The target, an SRPBCC family protein from Corynebacterium, had the sequence: MSTTENTSTNTTNFADTADGADHWKVSNSVDINAAAEHVYDLISDVTRTGEWSPTCKWCEWLGEAGKVGSRFKGHNETPERTWETESEVVAADRPHEFAWVVGPDAVEGGFVRWGYRVEEIDAGTRLHEDWDFHQPGRDAFFKKWGDRGASEAEERRNSAIKGIPETLAAIKKVAESGK

The starting binder, a nanobody of 126 residues, had the sequence: EVQLVESGGGVVQPGGSLRLSCAASGFTISRVIMYWYRQAAGIERELIASIFSNGIIDYVDSVKGRFTISRDNSENTMYLQMNSLRAEDTGLYYCAKNEVVIYDYFAPRDGENHVWGQGTLVTVSS

Predicted starting complex, target first:
Amino acid sequence: MSTTENTSTNTTNFADTADGADHWKVSNSVDINAAAEHVYDLISDVTRTGEWSPTCKWCEWLGEAGKVGSRFKGHNETPERTWETESEVVAADRPHEFAWVVGPDAVEGGFVRWGYRVEEIDAGTRLHEDWDFHQPGRDAFFKKWGDRGASEAEERRNSAIKGIPETLAAIKKVAESGK
Amino acid sequence: EVQLVESGGGVVQPGGSLRLSCAASGFTISRVIMYWYRQAAGIERELIASIFSNGIIDYVDSVKGRFTISRDNSENTMYLQMNSLRAEDTGLYYCAKNEVVIYDYFAPRDGENHVWGQGTLVTVSS
């Protein structure tokens, strides 16, 4: 078992999106003073998403909950727009990973993959949040939007860059409160 | 069978107050964004206040500090308390909700699919 001294909590790392390897993948992480199982049970309960998401105000399961193949609806609001999504869980490996794809019926594999990776560390948990706007989803997206495709795609990427740290900070608050 | 019914409009002198109500049926107001708009004669409707499903509230600058949006989820009713009324507040006041068409990254950037009430007239006159 290795031990890593963790002297920092809640590091924002917006520069990581400048990695030349893949413009359409965005990730960040936060260190949480809570057990990995507690963090997983929190973030895998989609019905609580409104407590920490800057955009998703409520979610509800569309059948069986919490496992690969489970479907859920999300209701999303920003000042500029309101939309609903349907998502499918693609990873539910407690306490390590919970992930889903948005729009699995419109594009094989969905438009975008969101996920949490839960890493045990000496002082608790490192929670990662990942966004992956993969090529098949981008292709269908650009086809829909035509000339607007680039600006619309960048807007989603910018939303992820801004929203992931906010979401992680909010999850940290909830998890550390013991709720 | 979604319906929105505004009430509480009337005639009031400058500096006065009115409270508008928006009774909703066919949906749950706490699960969507609700809006107040107003329309002066010869002008397009303008958004004046919003309440998000999570309770966050936005106002346009011209009403901030004078108008208060609220809702009573048990009565499925939204309110607009209007204080310090001015002549330029005269108009037809509407509540609205967004009719969101699902999905995905195809969702419209701005919602234009509002469901509207019939409006209630507010006249501020000396």

Residues are numbered sequentially along each chain, not by an antibody scheme. All structures and binding outcomes described here were computed, not measured.

The site centred on target residues E77 to E84, two strand segments joined by a loop at P79 and E80. The binder's CDR1 and CDR2 met target W58, E77 and P79. Its CDR3 ran along target T82 to E84 and reached a largely hydrophobic patch around F111, V112 and the helical F141. Each mutant was made from, and compared with, the best design so far, termed the incumbent.

The first mutant combined R31Y, F106V and P108D, and predicted affinity fell. Binder R31 had rested against target W58 and formed a salt bridge with E60, while binder F106 had lain against target F111, A140, F141 and K144. Binder P108 had only grazed target R81. The mutant could not be placed reliably, so the loss of the charge or the ring was only a plausible cause.

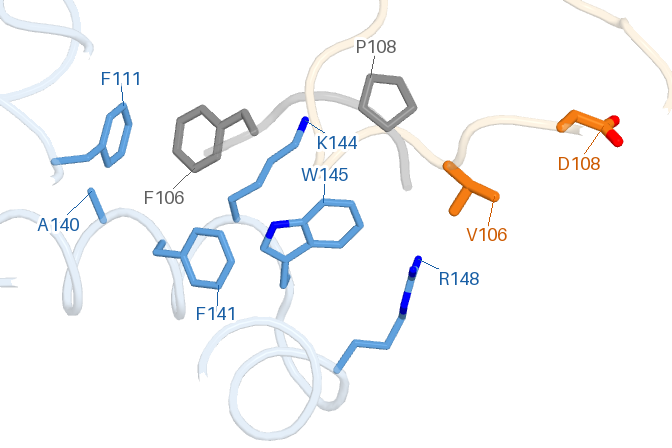
F106V and P108D laid onto the incumbent's pose, with old side chains gray, new ones orange and target residues, including F111, F141 and K144, blue. Only one of the repeated predictions is pictured each time, with dashes for its possible hydrogen bonds; the discussion ignores those that don't recur across predictions.

Together, S53D, Y103H and R109K were predicted to weaken binding. Binder S53 had hydrogen-bonded to target E77, which an aspartate might repel. Binder Y103 had paired its backbone with that of target E84, and lysine at 109 retained a positive charge that had sat near target R148. The new contacts were uncertain.

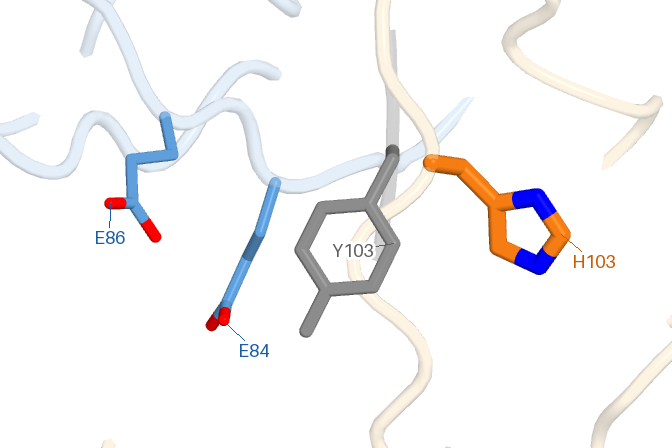
Y103H beside target E84 and E86.

With F52I, I102R and Y105N, computed binding went down. Binder F52 had leaned on target E77 and P79, and binder I102 on target E84. Binder Y105 had nestled among target V112, F133, F141 and R156 and hydrogen-bonded to W131. Asparagine could hardly fill that space, although no dependable structure emerged to support this explanation.

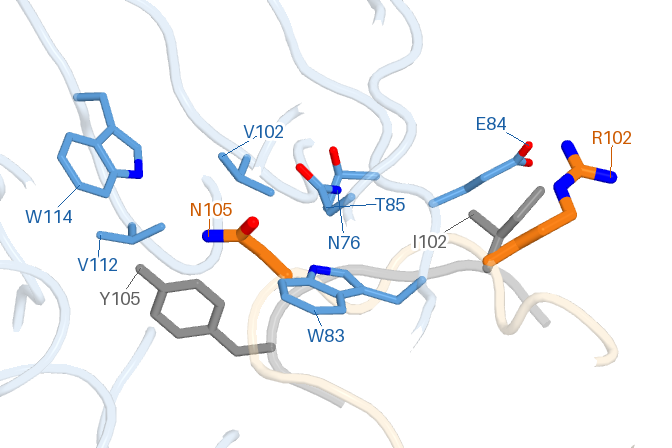
Y105N and I102R with target W83, E84, V112 and W114.

Predicted affinity also fell for S53D, N98S and I102R. The original side chains had touched target E77, T82 and E84, respectively. The mutant's position was unresolved, and an acid beside target E77 was just one possible cause.

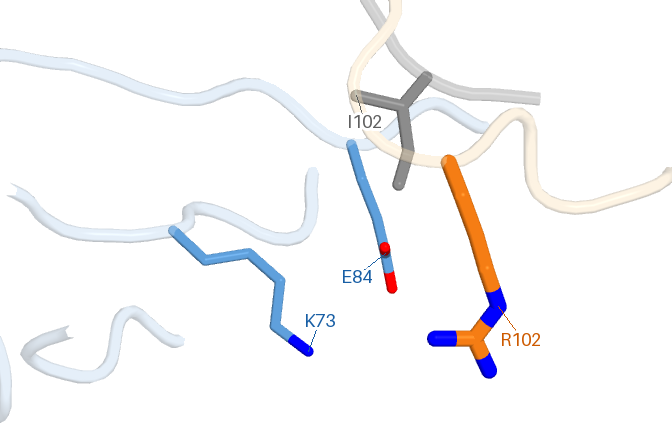
I102R near target K73 and E84.

R31K alone was predicted to weaken binding. Lysine kept the charge that had paired with target E60 but lacked arginine's flat guanidinium group, which suits an aromatic face such as that of target W58. Charge alone therefore seemed insufficient at this CDR1 position, though the lysine's contacts could not be established.

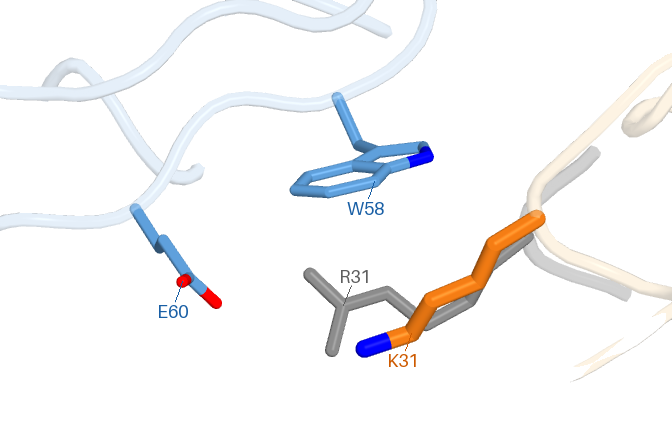
R31K beside target W58 and E60.

R31L, at the same position, lowered predicted affinity. Leucine offered a hydrophobic surface for target W58 but could form no salt bridge with E60, and the complex was not modelled with confidence. The two substitutions suggested that both the shape and the charge of arginine mattered in the starting design.

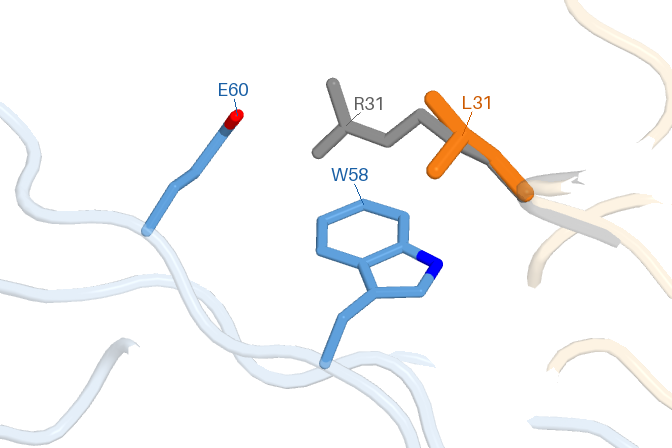
R31L laid onto the incumbent's pose, with target W58 and E60.

When Y35M, S53N and R109Q were combined, computed binding went down. Binder Y35 had made no consistent contact, and glutamine at 109 removed a like charge near target R148. Any relief may have been outweighed by disturbing the hydrogen bond between binder S53 and target E77, but the new geometry remained unclear.

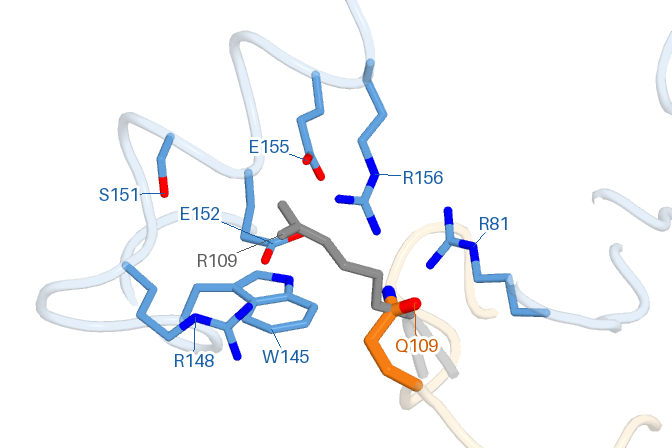
R109Q among target W145, R148, E152 and R156.

On its own, Y103H reduced predicted affinity. The tyrosine had bonded to target E84 through its backbone, which histidine could equally supply. With no trustworthy structure for the mutant, the contacts did not explain the loss.

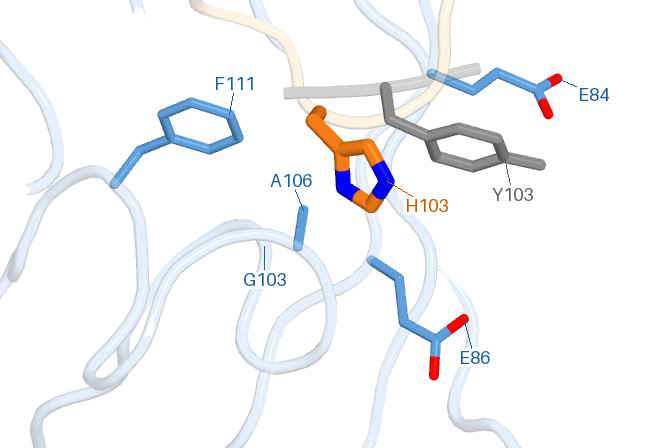
Y103H with target E84, E86 and F111.

The single edit F52I was predicted to weaken binding. The CDR2 phenylalanine had lain against target E77 and P79. Aromatic rings pack well against proline, and the smaller, branched isoleucine probably covered that surface poorly, although its placement was uncertain.

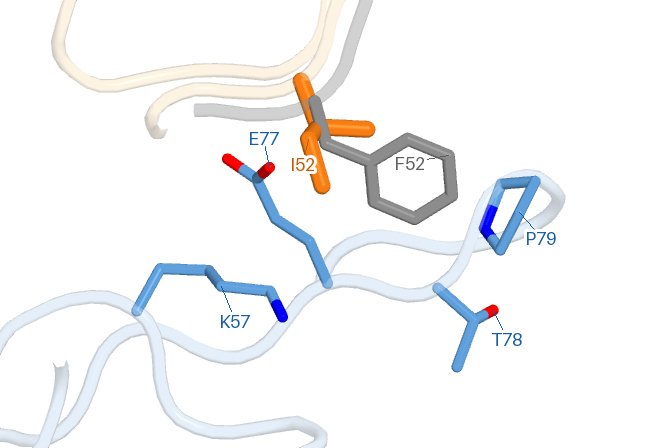
F52I facing target K57, E77, T78 and P79.

For I33Y, Y105E and F106L, computed binding dropped. The first edit enlarged a side chain already touching target E77. The others removed both CDR3 rings from the patch around target F141, replacing one with an acid. Either crowding or lost hydrophobic contact could have been responsible, and no clear binding mode was obtained.

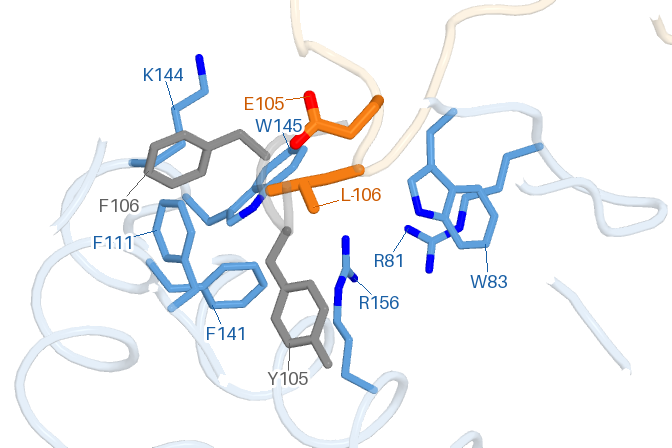
Y105E and F106L laid onto the incumbent's pose, with target F111, F141, K144 and R156.

Predicted affinity rose with F52Y, I102R and D110E, and this mutant replaced the starting design as the incumbent. Binder Y52 kept the contacts with target E77 and P79 and added K57 and T78. Binder R102 only brushed target E84, where isoleucine had packed, and binder E110 made a marginal new contact with target E80. The tyrosine's broader footprint offered a likely explanation, but none of the three edits was tested alone.

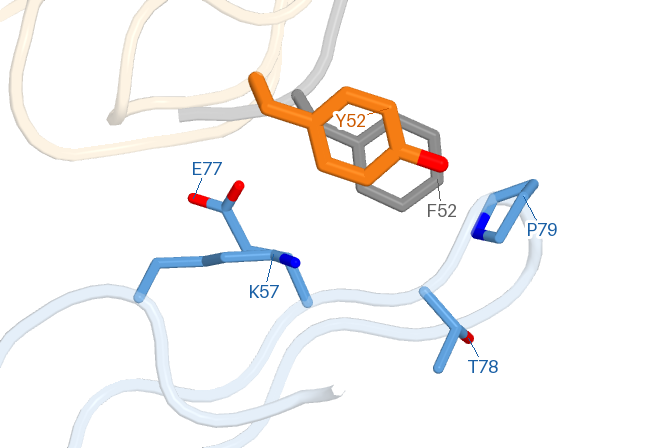
F52Y facing target K57, E77, T78 and P79.

Adding Y35V, S53D and E99P sent computed binding sharply down. In the incumbent, binder Y35 now hydrogen-bonded to the backbone of target P79, which a valine side chain could not do. Aspartate again risked repelling target E77, and proline might have distorted CDR3 at position 99, where glutamate had scarcely reached target T82. The mutant's structure was too uncertain to separate these possibilities.

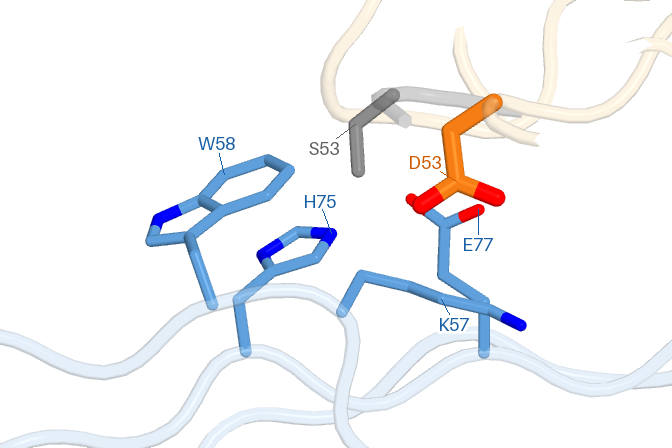
S53D with target K57, W58, H75 and E77.

Y52R was predicted to weaken binding greatly. It removed the ring that had covered target K57, E77, T78 and P79, and the complex could no longer be modelled reliably. Arginine might have paired with target E77, but it also brought positive charge toward K57. Taken with F52I, the result pointed to a need for an aromatic side chain here.

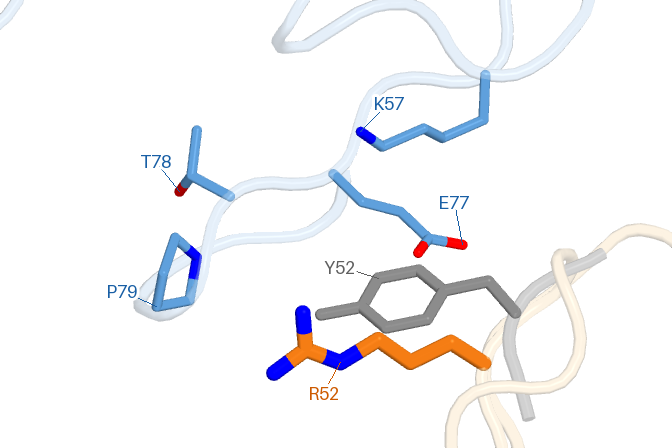
Y52R beside target K57, E77, T78 and P79.

With I33G, predicted affinity rose substantially, and the edit was carried forward. Glycine kept the backbone hydrogen bond to target E77 while giving up isoleucine's packing against it. Binder Y35 moved its hydrogen bond from the backbone of target P79 to that of T78, and both Y35 and the binder's framework residue L47 settled against target P79. Removing bulk apparently let the target loop sit closer. The gain came even though binder R31 lost its backbone hydrogen bond to target W58 and its salt bridge with E60.

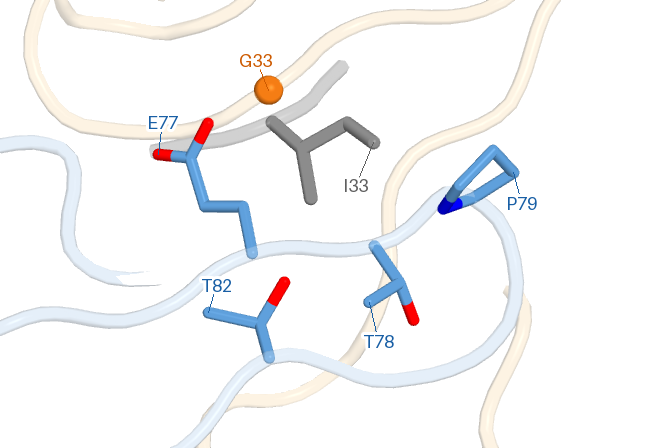
I33G with target E77, T78, P79 and T82.

Y103S left computed binding essentially unchanged, and the incumbent was retained. Serine preserved the backbone pairing with target E84 but lost the ring's contact with target E86, and binder Y105 lost its backbone hydrogen bond to target R156. In this background, position 103 seemed to contribute mainly through its main chain. The earlier cost of Y103H may have been specific to histidine or to the starting interface.

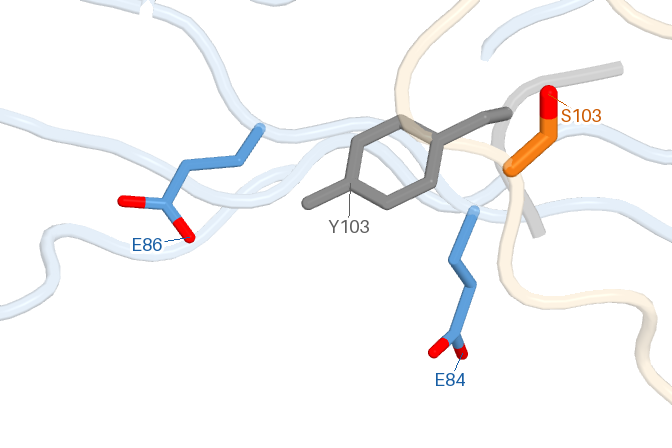
Y103S beside target E84 and E86.

The combination of N98R, A107S and P108E caused a large fall in predicted affinity. Binder N98 had hydrogen-bonded to the backbone of target T78 and P79; arginine kept only the bond to P79 and spread across target E80, R81 and T82. Binder S107 lacked alanine's backbone hydrogen bond to target R156, while position 108 stayed peripheral. Binder R31 regained its bonds to target W58 and E60, but the loop contacts that binder Y35 and L47 had gained with I33G disappeared. Together, the edits appeared to undo the closer fit.

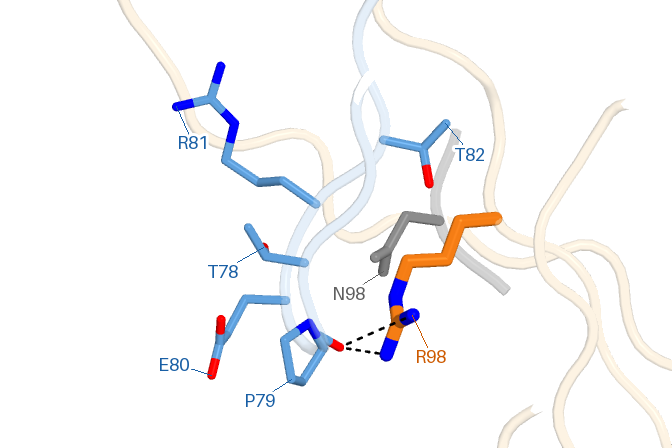
N98R along target T78, P79, E80, R81 and T82.

The best design overall carried I33G, F52Y, I102R and D110E. Its interface was modelled with confidence, and its predicted affinity was far above that of the start. Its sequence was: EVQLVESGGGVVQPGGSLRLSCAASGFTISRVGMYWYRQAAGIERELIASIYSNGIIDYVDSVKGRFTISRDNSENTMYLQMNSLRAEDTGLYYCAKNEVVRYDYFAPREGENHVWGQGTLVTVSS

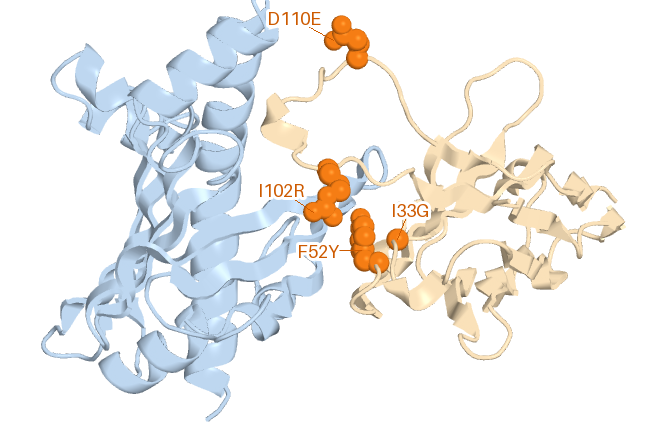
The whole final complex, with the target pale blue, the binder pale orange and the side chains that differ from the start as orange spheres.

Overall, the predictions favored a binder that fitted closely around target E77 to P79. This meant an aromatic residue at binder position 52 and glycine at 33, with Y35 and L47 against the target's proline and compact hydrogen-bonding side chains at S53 and N98. In CDR3, the favored design paired the backbones of V101 and Y103 with the target strand from T82 to E84, and set the rings of Y105 and F106 against the patch around target F111 and F141. Its R102 ultimately formed a salt bridge with target E84. Support for the side chains at binder positions 35, 53, 98, 102, 105 and 106 came only from contacts and combined edits.

The predictions disfavored isoleucine or arginine at binder position 52 and, in the starting design, histidine at 103 and lysine or leucine at 31. Less directly, they argued against an acid facing target E77, extra bulk at binder positions 33 or 98, and removal of the rings at 105 and 106. Where the two appeared to compete, they favored a snug fit around target P79 over the salt bridge to target E60.